The target is LWR-salt protein from Halobacteria, and the binder is an 82-residue minibinder.

Target: MDTTDGLASLQPTDPDGATAQYVFRVAIQLEPDADGLLADPDRFETTLYRAADDPGTSGWLFFRDTLWRGELADEPHFRRLAEDELGCPVVSASFSEFRTDEAHFDALKTEIADNLALFNADSVSEALNKYLGSSIRVT

Starting binder: PSKKEKKEMIVEHLEEFYEEIKKLPNLDSVKKFMKKIKKEYPDVLSFKKLKRIYQIMVVMLFLSPKQRKKLLEILKKIILKN

Backbone model:
């Protein structure tokens, strides 16, 4: 429930107690079966959440490694990761937003500023926009 | 207990799962159910049925209460069917 398991910590509900999280939209495809009981609908769109690691700790660069200008950098790869976690076929995926409180966002900006070389950027704003785009929601 | 009776016991466990996810949808609840059924009721349900049940249970986590109830009835039919 509360444990983050690296790259595969996608959850169907908003992680309780998380100060920040990445929000994704995915489409799950139920396999048709000879029993005929699930012929329609067999495709389900839903939301997956991943708790954001504290800036500067292991995994904090997830957004750099996964996103580009507010979108998934490698949608097919993310789909495979989501399939592995869910155990169901995932036929599409997209990034919706990064949700964060003020304290986490301030810490993130500070850590980016201290490590600008990792983002090949001249400012925090440039680094954030390069990966997260305009898809940041501060709560 | 007979195979039929074991299937009815599995349905009872499915009902408990359903009540659990009404409170908190959780992928671990699905995995816990599947581990329990495989361990306590080996050879009652085919691998094909177990895979199908798993996938339907995962989808249930993301659906409205009305849609979940519909899928619950489908799961019961899959479990009880010969």
């Amino acid at each position: 429930m509360d444990t983050t398991d690296g790259l595969a910590s996608l959850q169907p509900t908003d992680p309780d107690g998380a100060t920040a999280q990445y929000v994704f939209r995915v489409a799950i495809q139920l396999e048709p079966d000879a029993d005929g009981l699930l012929a329609d609908p067999d495709r389900f769109e839903t939301t997956l959440y991943r708790a954001a690691d504290d800036p500067g700790t292991s995994g904090w660069l997830f957004f750099r490694d996964t996103l580009w200008r507010g979108e998934l950098a490698d949608e097919p790869h993310f789909r495979r990761l989501a399939e592995d976690e869910l155990g169901c076929p995932v036929v599409s995926a997209s990034f919706s937003e990064f949700r964060t409180d003020e304290a986490h966002f301030d810490a993130l900006k500070t850590e980016i500023a201290d490590n600008l070389a990792l983002f090949n950027a001249d400012s925090v704003s440039e680094a954030l926009n390069k990966y997260l785009g305009s898809s940041i929601r501060v709560t | 207990p007979s195979k039929k009776e074991k299937k009815e016991m599995i349905v009872e466990h499915l009902e408990e799962f359903y009540e659990e996810i009404k409170k908190l949808p959780n992928l671990d609840s699905v995995k816990k159910f599947m581990k329990k059924i495989k361990k306590e009721y080996p050879d009652v349900l085919s691998f094909k049925k177990l895979k199908r049940i798993y996938q339907i249970m995962v989808v249930m986590l993301f659906l409205s209460p009305k849609q979940r109830k519909k899928l619950l009835e489908i799961l019961k039919k899959i479990i009880l069917k010969n």

Both the structures and the binding effects here are computed from models, and nothing has been tested at the bench.

### Mutant 1: R52V + Y54V + I74L

The starting design is the current lead. In the binder's helix 3, R52 packs on the target's D33 and its side chain hydrogen-bonds to the backbone of E31. Y54 packs on L86 and G87, with a side-chain hydrogen bond to the backbone of L86. In helix 4, I74 packs on L37 and L38.

In this binder, R52V + Y54V + I74L is predicted to reduce binding, so the lead stays. The model doesn't place the mutant confidently, so its new contacts can't be read. A likely factor is that valine can't replace the side-chain hydrogen bonds of R52 and Y54, but the three substitutions aren't separated.

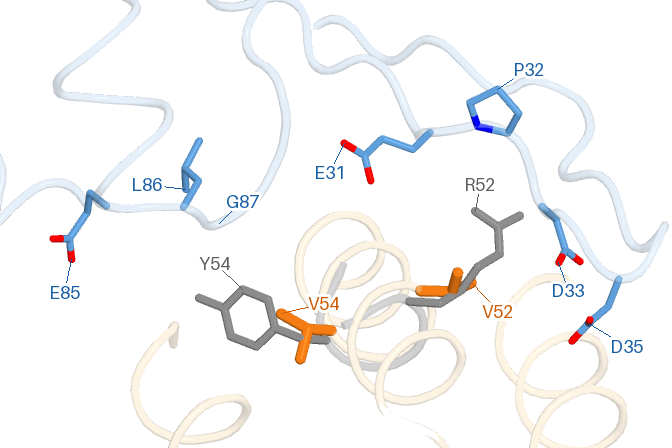
R52V and Y54V beside target residues E31, P32, D33, D35, E85, L86 and G87, with the old side chains in gray, the new ones in orange and the target's residues in blue. Here and below, any dashes link polar atoms that lie close in one sampled model; only those that persist from model to model count as bonds in the text.

### Mutant 2: L24I + K31D + R52K

L24, in the loop before helix 2, has no lasting contact with the target. K31 in helix 2 only grazes the target's E85. R52 is still the residue that packs on D33 and bonds to the backbone of E31.

Binding after L24I + K31D + R52K is predicted to be weaker, and the lead doesn't change. Again the pose is too uncertain to read contacts from. K31D probably hurts, since it swaps a positive charge for a negative one near an acidic target residue, though the other two changes could contribute.

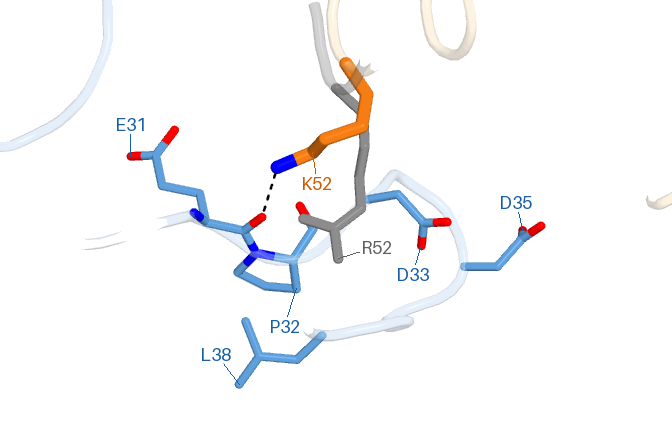
R52K beside target residues E31, P32, D33, D35 and L38.

### Mutant 3: Y54R

This is a single substitution in helix 3. Y54 packs on the target's L86 and G87 and hydrogen-bonds to the backbone of L86.

The model suggests that Y54R leaves affinity for the target higher than before, and it becomes the current lead. R54 keeps its packing on G87, and its side chain now hydrogen-bonds to the backbone of both E85 and L86. Nearby, K31 forms a salt bridge with E85, while the backbones of P25 and L27 hydrogen-bond to T13 and Q11. The likely reason is that arginine brings a positive charge and more hydrogen-bonding capacity to a stretch containing acidic E85.

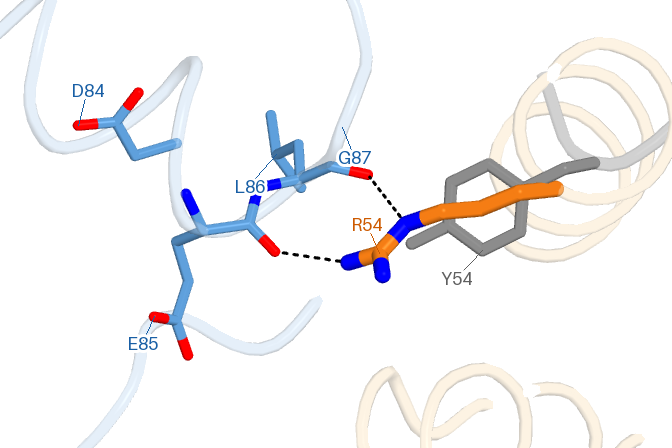
Y54R beside target residues D84, E85, L86 and G87.

### Mutant 4: L24M + R52K

L24 now brushes the target's T13. R52 does more: it packs on L30 and D33, forms a salt bridge with D33 and hydrogen-bonds to the backbone of E31.

In this binder, L24M + R52K is predicted to reduce binding, so the Y54R design remains the lead. There is no trustworthy pose for the mutant. Lysine keeps the positive charge but has fewer hydrogen-bonding groups than arginine, which may matter at position 52. L24M can't be ruled out as a cause.

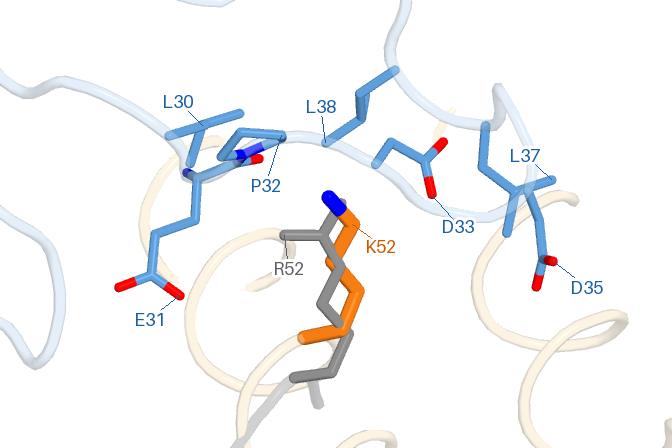
R52K beside target residues L30, E31, P32, D33, D35, L37 and L38.

### Mutant 5: K70Y + L71Y

Both residues sit in helix 4, and neither has a steady contact with the target.

Binding after K70Y + L71Y is predicted to be stronger, and the pair is carried forward. The new contacts are light: Y70 touches L38, and Y71 touches A39, P41 and F44. Elsewhere, Q55 gains a side-chain hydrogen bond to the backbone of E31, while R52 stops packing on L30. Large aromatic rings plausibly help helix 4 reach this mostly nonpolar patch, but the model doesn't say which tyrosine matters more.

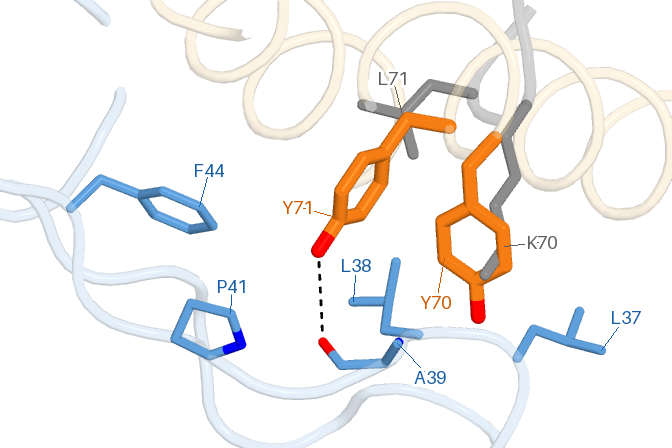
L71Y and K70Y beside target residues L37, L38, A39, P41 and F44.

### Mutant 6: Q55F + K81Y

Q55, in helix 3, packs on the target's E31 and C88 and hydrogen-bonds to both the backbone and the side chain of E31. K81, near the binder's C-terminal end, just reaches D35.

The model suggests that Q55F + K81Y leaves affinity for the target much lower than before, so the lead stays. The mutant's pose isn't reliable enough to describe. Phenylalanine has no side-chain group to hydrogen-bond with E31, which probably costs something, but K81Y also removes a positive charge near D35.

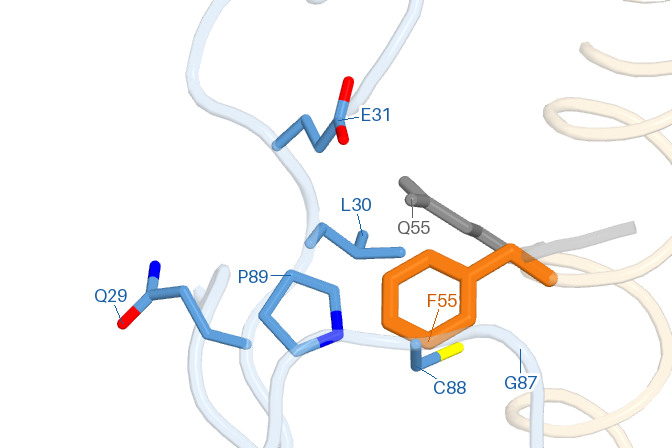
Q55F, laid onto the earlier design's pose, beside target residues Q29, L30, E31, G87, C88 and P89.

### Mutant 7: D28K + R68M + I78L

D28 in helix 2 grazes the target's Q11. R68 in helix 4 has no steady contact, and I78, further along that helix, lightly touches L37.

In this binder, D28K + R68M + I78L is predicted to reduce binding, and the lead is unchanged. L78 actually packs on L37 more firmly than isoleucine did. K28 and M68 make no steady contact. The backbone hydrogen bond from L27 to Q11 is lost, as is I74's packing on L38. These changes don't show which substitution is to blame.

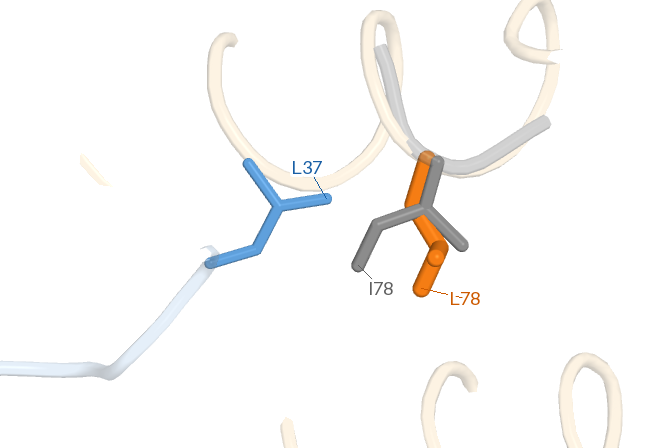
I78L beside target residue L37.

### Mutant 8: N26Q + R52Y + L75A

N26, in the loop before helix 2, brushes Q11 and P12. R52 forms salt bridges with D33 and D35. L75 in helix 4 has no steady contact with the target.

Binding after N26Q + R52Y + L75A is predicted to be stronger, and all three substitutions are kept. Y52 packs on L30, E31 and P32, and its side chain hydrogen-bonds to the backbone of L37 and A39. Q26 only skims P12, and A75 stays out of contact. Q55 now packs on P89, Y70 bonds to the backbone of D40, and Y71 packs on F44. The cost is R54's hydrogen bonds to E85 and L86. Tyrosine probably suits position 52 because it combines a broad ring with a polar hydroxyl.

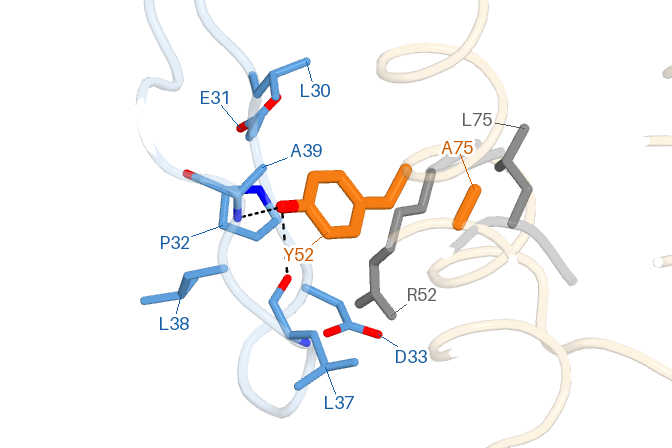
R52Y and L75A beside target residues L30, E31, P32, D33, L37, L38 and A39.

### Mutant 9: K32R + K49R

K32 in helix 2 has no steady contact with the target. K49 in helix 3 lightly touches D33.

The model suggests that K32R + K49R leaves affinity for the target higher than before, so this is the new lead. Yet the direct contacts hardly move: R32 still touches nothing steadily, and R49 still only grazes D33. Y70 gains packing on A39, while Y52 loses its packing on L30 and its bond to the backbone of A39. Both substitutions preserve positive charge, but the contacts don't explain the gain.

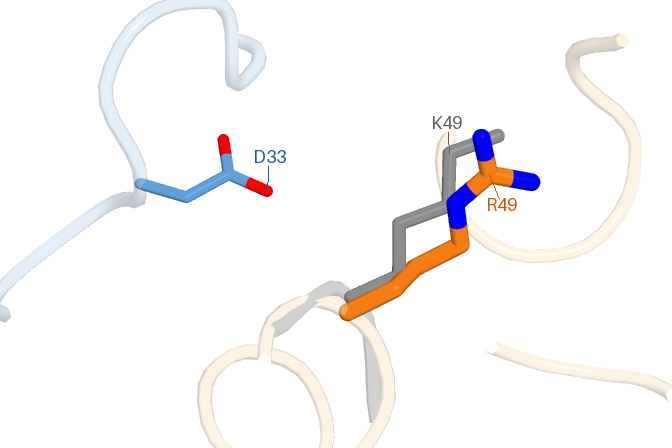
K49R beside target residue D33.

### Mutant 10: P25G + V58L + I74Y

P25, in the loop before helix 2, packs on T13. V58 in helix 3 packs on L86 and C88, and I74 in helix 4 lightly touches L37 and L38.

In this binder, P25G + V58L + I74Y is predicted to reduce binding sharply, so the lead stays. G25 merely skims P12 and T13, L58 keeps V58's contacts, and Y74 packs on A39. K51 gains a salt bridge with E31, but Y52 loses its bond to the backbone of L37, R54 its packing on G87, and Q55 its packing on P89. Glycine's missing side chain may explain the weaker grip at position 25, though the combined loss can't be assigned to it.

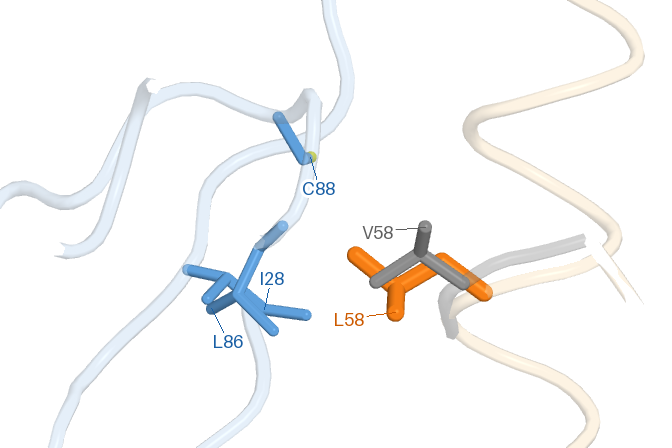
V58L beside target residues I28, L86 and C88.

### Mutant 11: R49Y + V58M

Both substitutions are in helix 3. R49 grazes D33, and V58 packs on L86 and C88.

Binding after R49Y + V58M is predicted to be far weaker, and the lead holds. M58 keeps both of V58's contacts and adds I28, while Y49 lightly touches D35. K51 again gains a salt bridge with E31, but Y52's packing on P32, R54's on G87 and Q55's on P89 all disappear. R49Y removes a positive charge from an acidic area, a plausible part of the problem, but V58M isn't cleared.

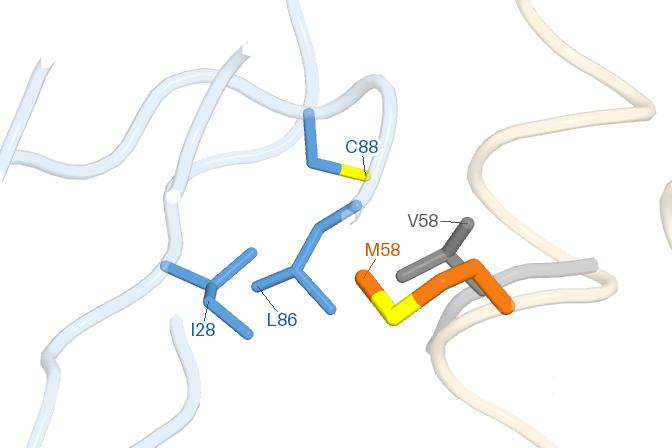
V58M beside target residues I28, L86 and C88.

### Mutant 12: K48E + F62I + I78L

K48 in helix 3 packs on D33. F62, near the end of that helix, packs on P12, I28, T46 and L48. I78 in helix 4 packs on L37.

The model suggests that K48E + F62I + I78L leaves affinity for the target higher than before, and the set is carried forward. E48 now only grazes D33, while neighboring R49 packs on D33 and forms a salt bridge with it. I62 packs on I28, F44 and T46, and L78 stays on L37. V58 loses its contact with C88. The stronger R49–D33 charge pairing is a likely contributor, but the three substitutions can't be ranked.

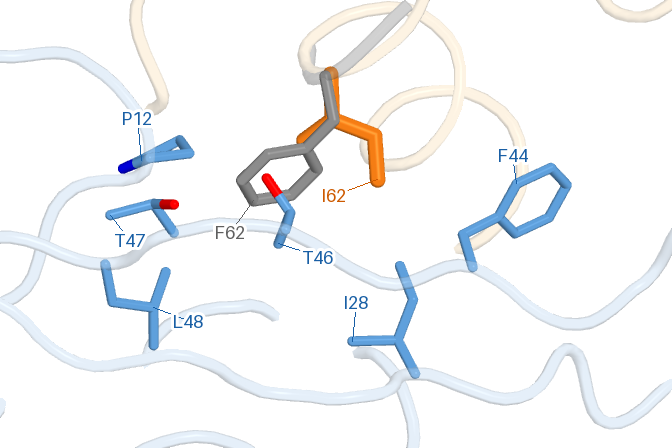
F62I beside target residues P12, I28, F44, T46, T47 and L48.

### Mutant 13: K31D + R54Y + Y70L

K31 holds a salt bridge with E85, and R54 packs on G87. Y70 packs on A39 and hydrogen-bonds to the backbone of D40.

In this binder, K31D + R54Y + Y70L is predicted to reduce binding by a wide margin, so the lead stays. D31 and L70 have no steady contacts. Y54 packs on G87 and even regains a hydrogen bond to the backbone of L86. L27 loses its packing on E85, and Y52 its bond to L37. Reversing the charge opposite E85 is probably unfavorable, but Y70L also sacrifices contacts.

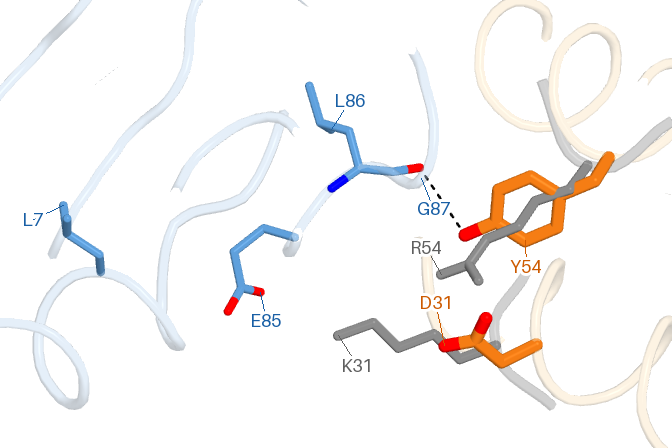
R54Y and K31D beside target residues L7, E85, L86 and G87.

### Mutant 14: Y52F + L63G + Y70P

Y52 packs on E31, P32 and L37 and hydrogen-bonds to the backbone of L37. L63, in the loop after helix 3, packs on F44. Y70 still contacts A39 and D40.

Binding after Y52F + L63G + Y70P is predicted to be far weaker, and the lead is unchanged. F52 still packs on E31 and P32 and adds D33, but loses L37 entirely. G63 and P70 make no steady contact, and R49 lets go of D33. The shared theme is probably lost side-chain contact, with no way to single out one substitution.

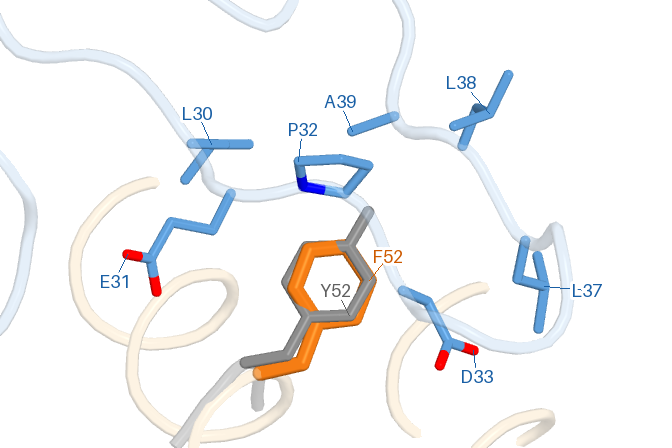
Y52F beside target residues L30, E31, P32, D33, L37, L38 and A39.

### Mutant 15: K31Q + L63F + Y71F

K31 pairs with E85, and L63 packs on F44. Y71 packs on A39 and F44 and hydrogen-bonds to the backbone of P41.

The model suggests that K31Q + L63F + Y71F leaves affinity for the target much lower than before, so the lead stays. F63 gains a wide set of contacts: V26, I28, F44, E45, T46 and L86. But Q31 has no steady contact, and F71 keeps only F44. P25 loses T13, L27 loses L86, and I62 loses I28. Losing K31's charge and Y71's hydroxyl plausibly outweighs what F63 adds.

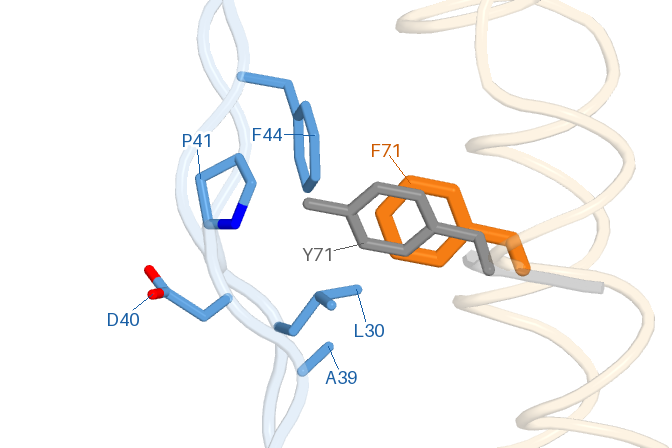
Y71F beside target residues L30, A39, D40, P41 and F44.

### Mutant 16: L27N + K31V

Both residues are in helix 2. L27 packs on P12, E85 and L86, and K31 forms its salt bridge with E85.

In this binder, L27N + K31V is predicted to reduce binding severely, and the lead stands. Neither N27 nor V31 has a steady contact, and P25 loses T13 as well. The swap is probably mismatched twice over, with a polar side chain replacing a greasy one and a neutral one replacing a charge, though the two effects aren't separated.

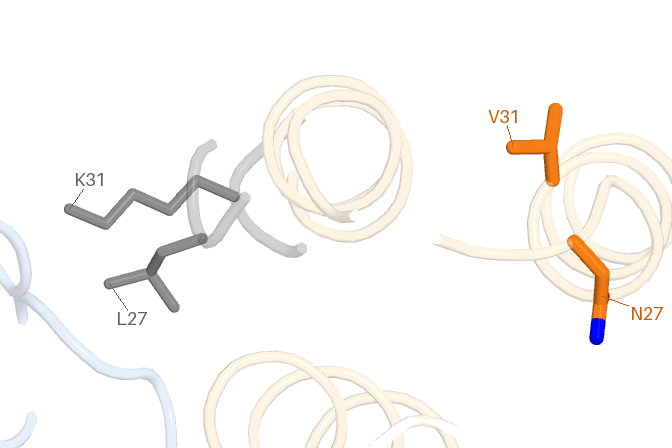
L27N and K31V, with the old binder laid onto the new pose; no target residue is close enough to be drawn.

### The overall best, and what this target wants

The best design is the one from mutant 12, predicted to bind far better than the starting binder.

Final binder: PSKKEKKEMIVEHLEEFYEEIKKLPQLDSVKRFMKKIKKEYPDVLSFERLKYIRQIMVVMLILSPKQRKYYLEIAKKLILKN

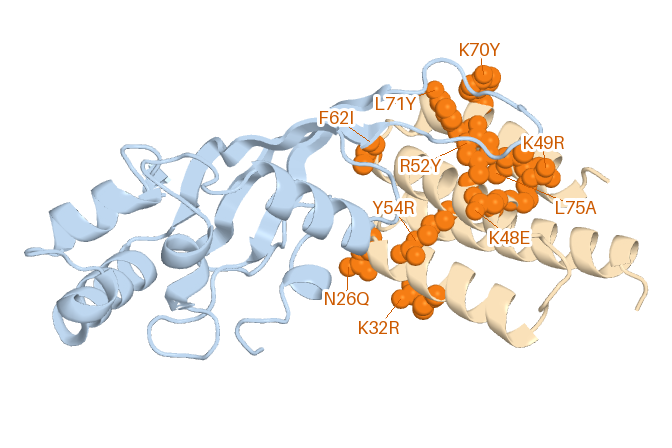
The whole final complex, with the target in pale blue, the binder in pale orange and the side chains that differ from the start shown as orange spheres.

The predictions favor positive charge facing the target's acidic residues: lysine at 31 near E85, and arginine at 49 near D33. Aspartate, glutamine and valine at 31 all appear in weaker mutants, though always with company. Arginine at 54 has the clearest support, because Y54R was tried alone.

At 52, tyrosine appears in a winning set, while valine, lysine and phenylalanine appear only in losing ones. A ring plus a hydroxyl seems to fit best. Tyrosines at 70 and 71 also look worth keeping for the A39–F44 stretch. Glutamine at 55 offers hydrogen bonds to E31 that phenylalanine can't.

Nonpolar side chains suit 27, 58, 62, 63 and 78, facing L86, F44, I28 and L37, but size matters in ways the contacts don't fully reveal. Larger residues at 58 and 63 add or keep contacts in mutants that still fall behind. Leucine at 78 appears in both a losing and a winning set, so its own effect is open. Proline at 25 is the safer choice over glycine.

Avoid negative charge near E85, and avoid giving up side-chain hydrogen bonds for bulk alone. Most of these lessons come from combined substitutions, so single changes would be the next thing to check.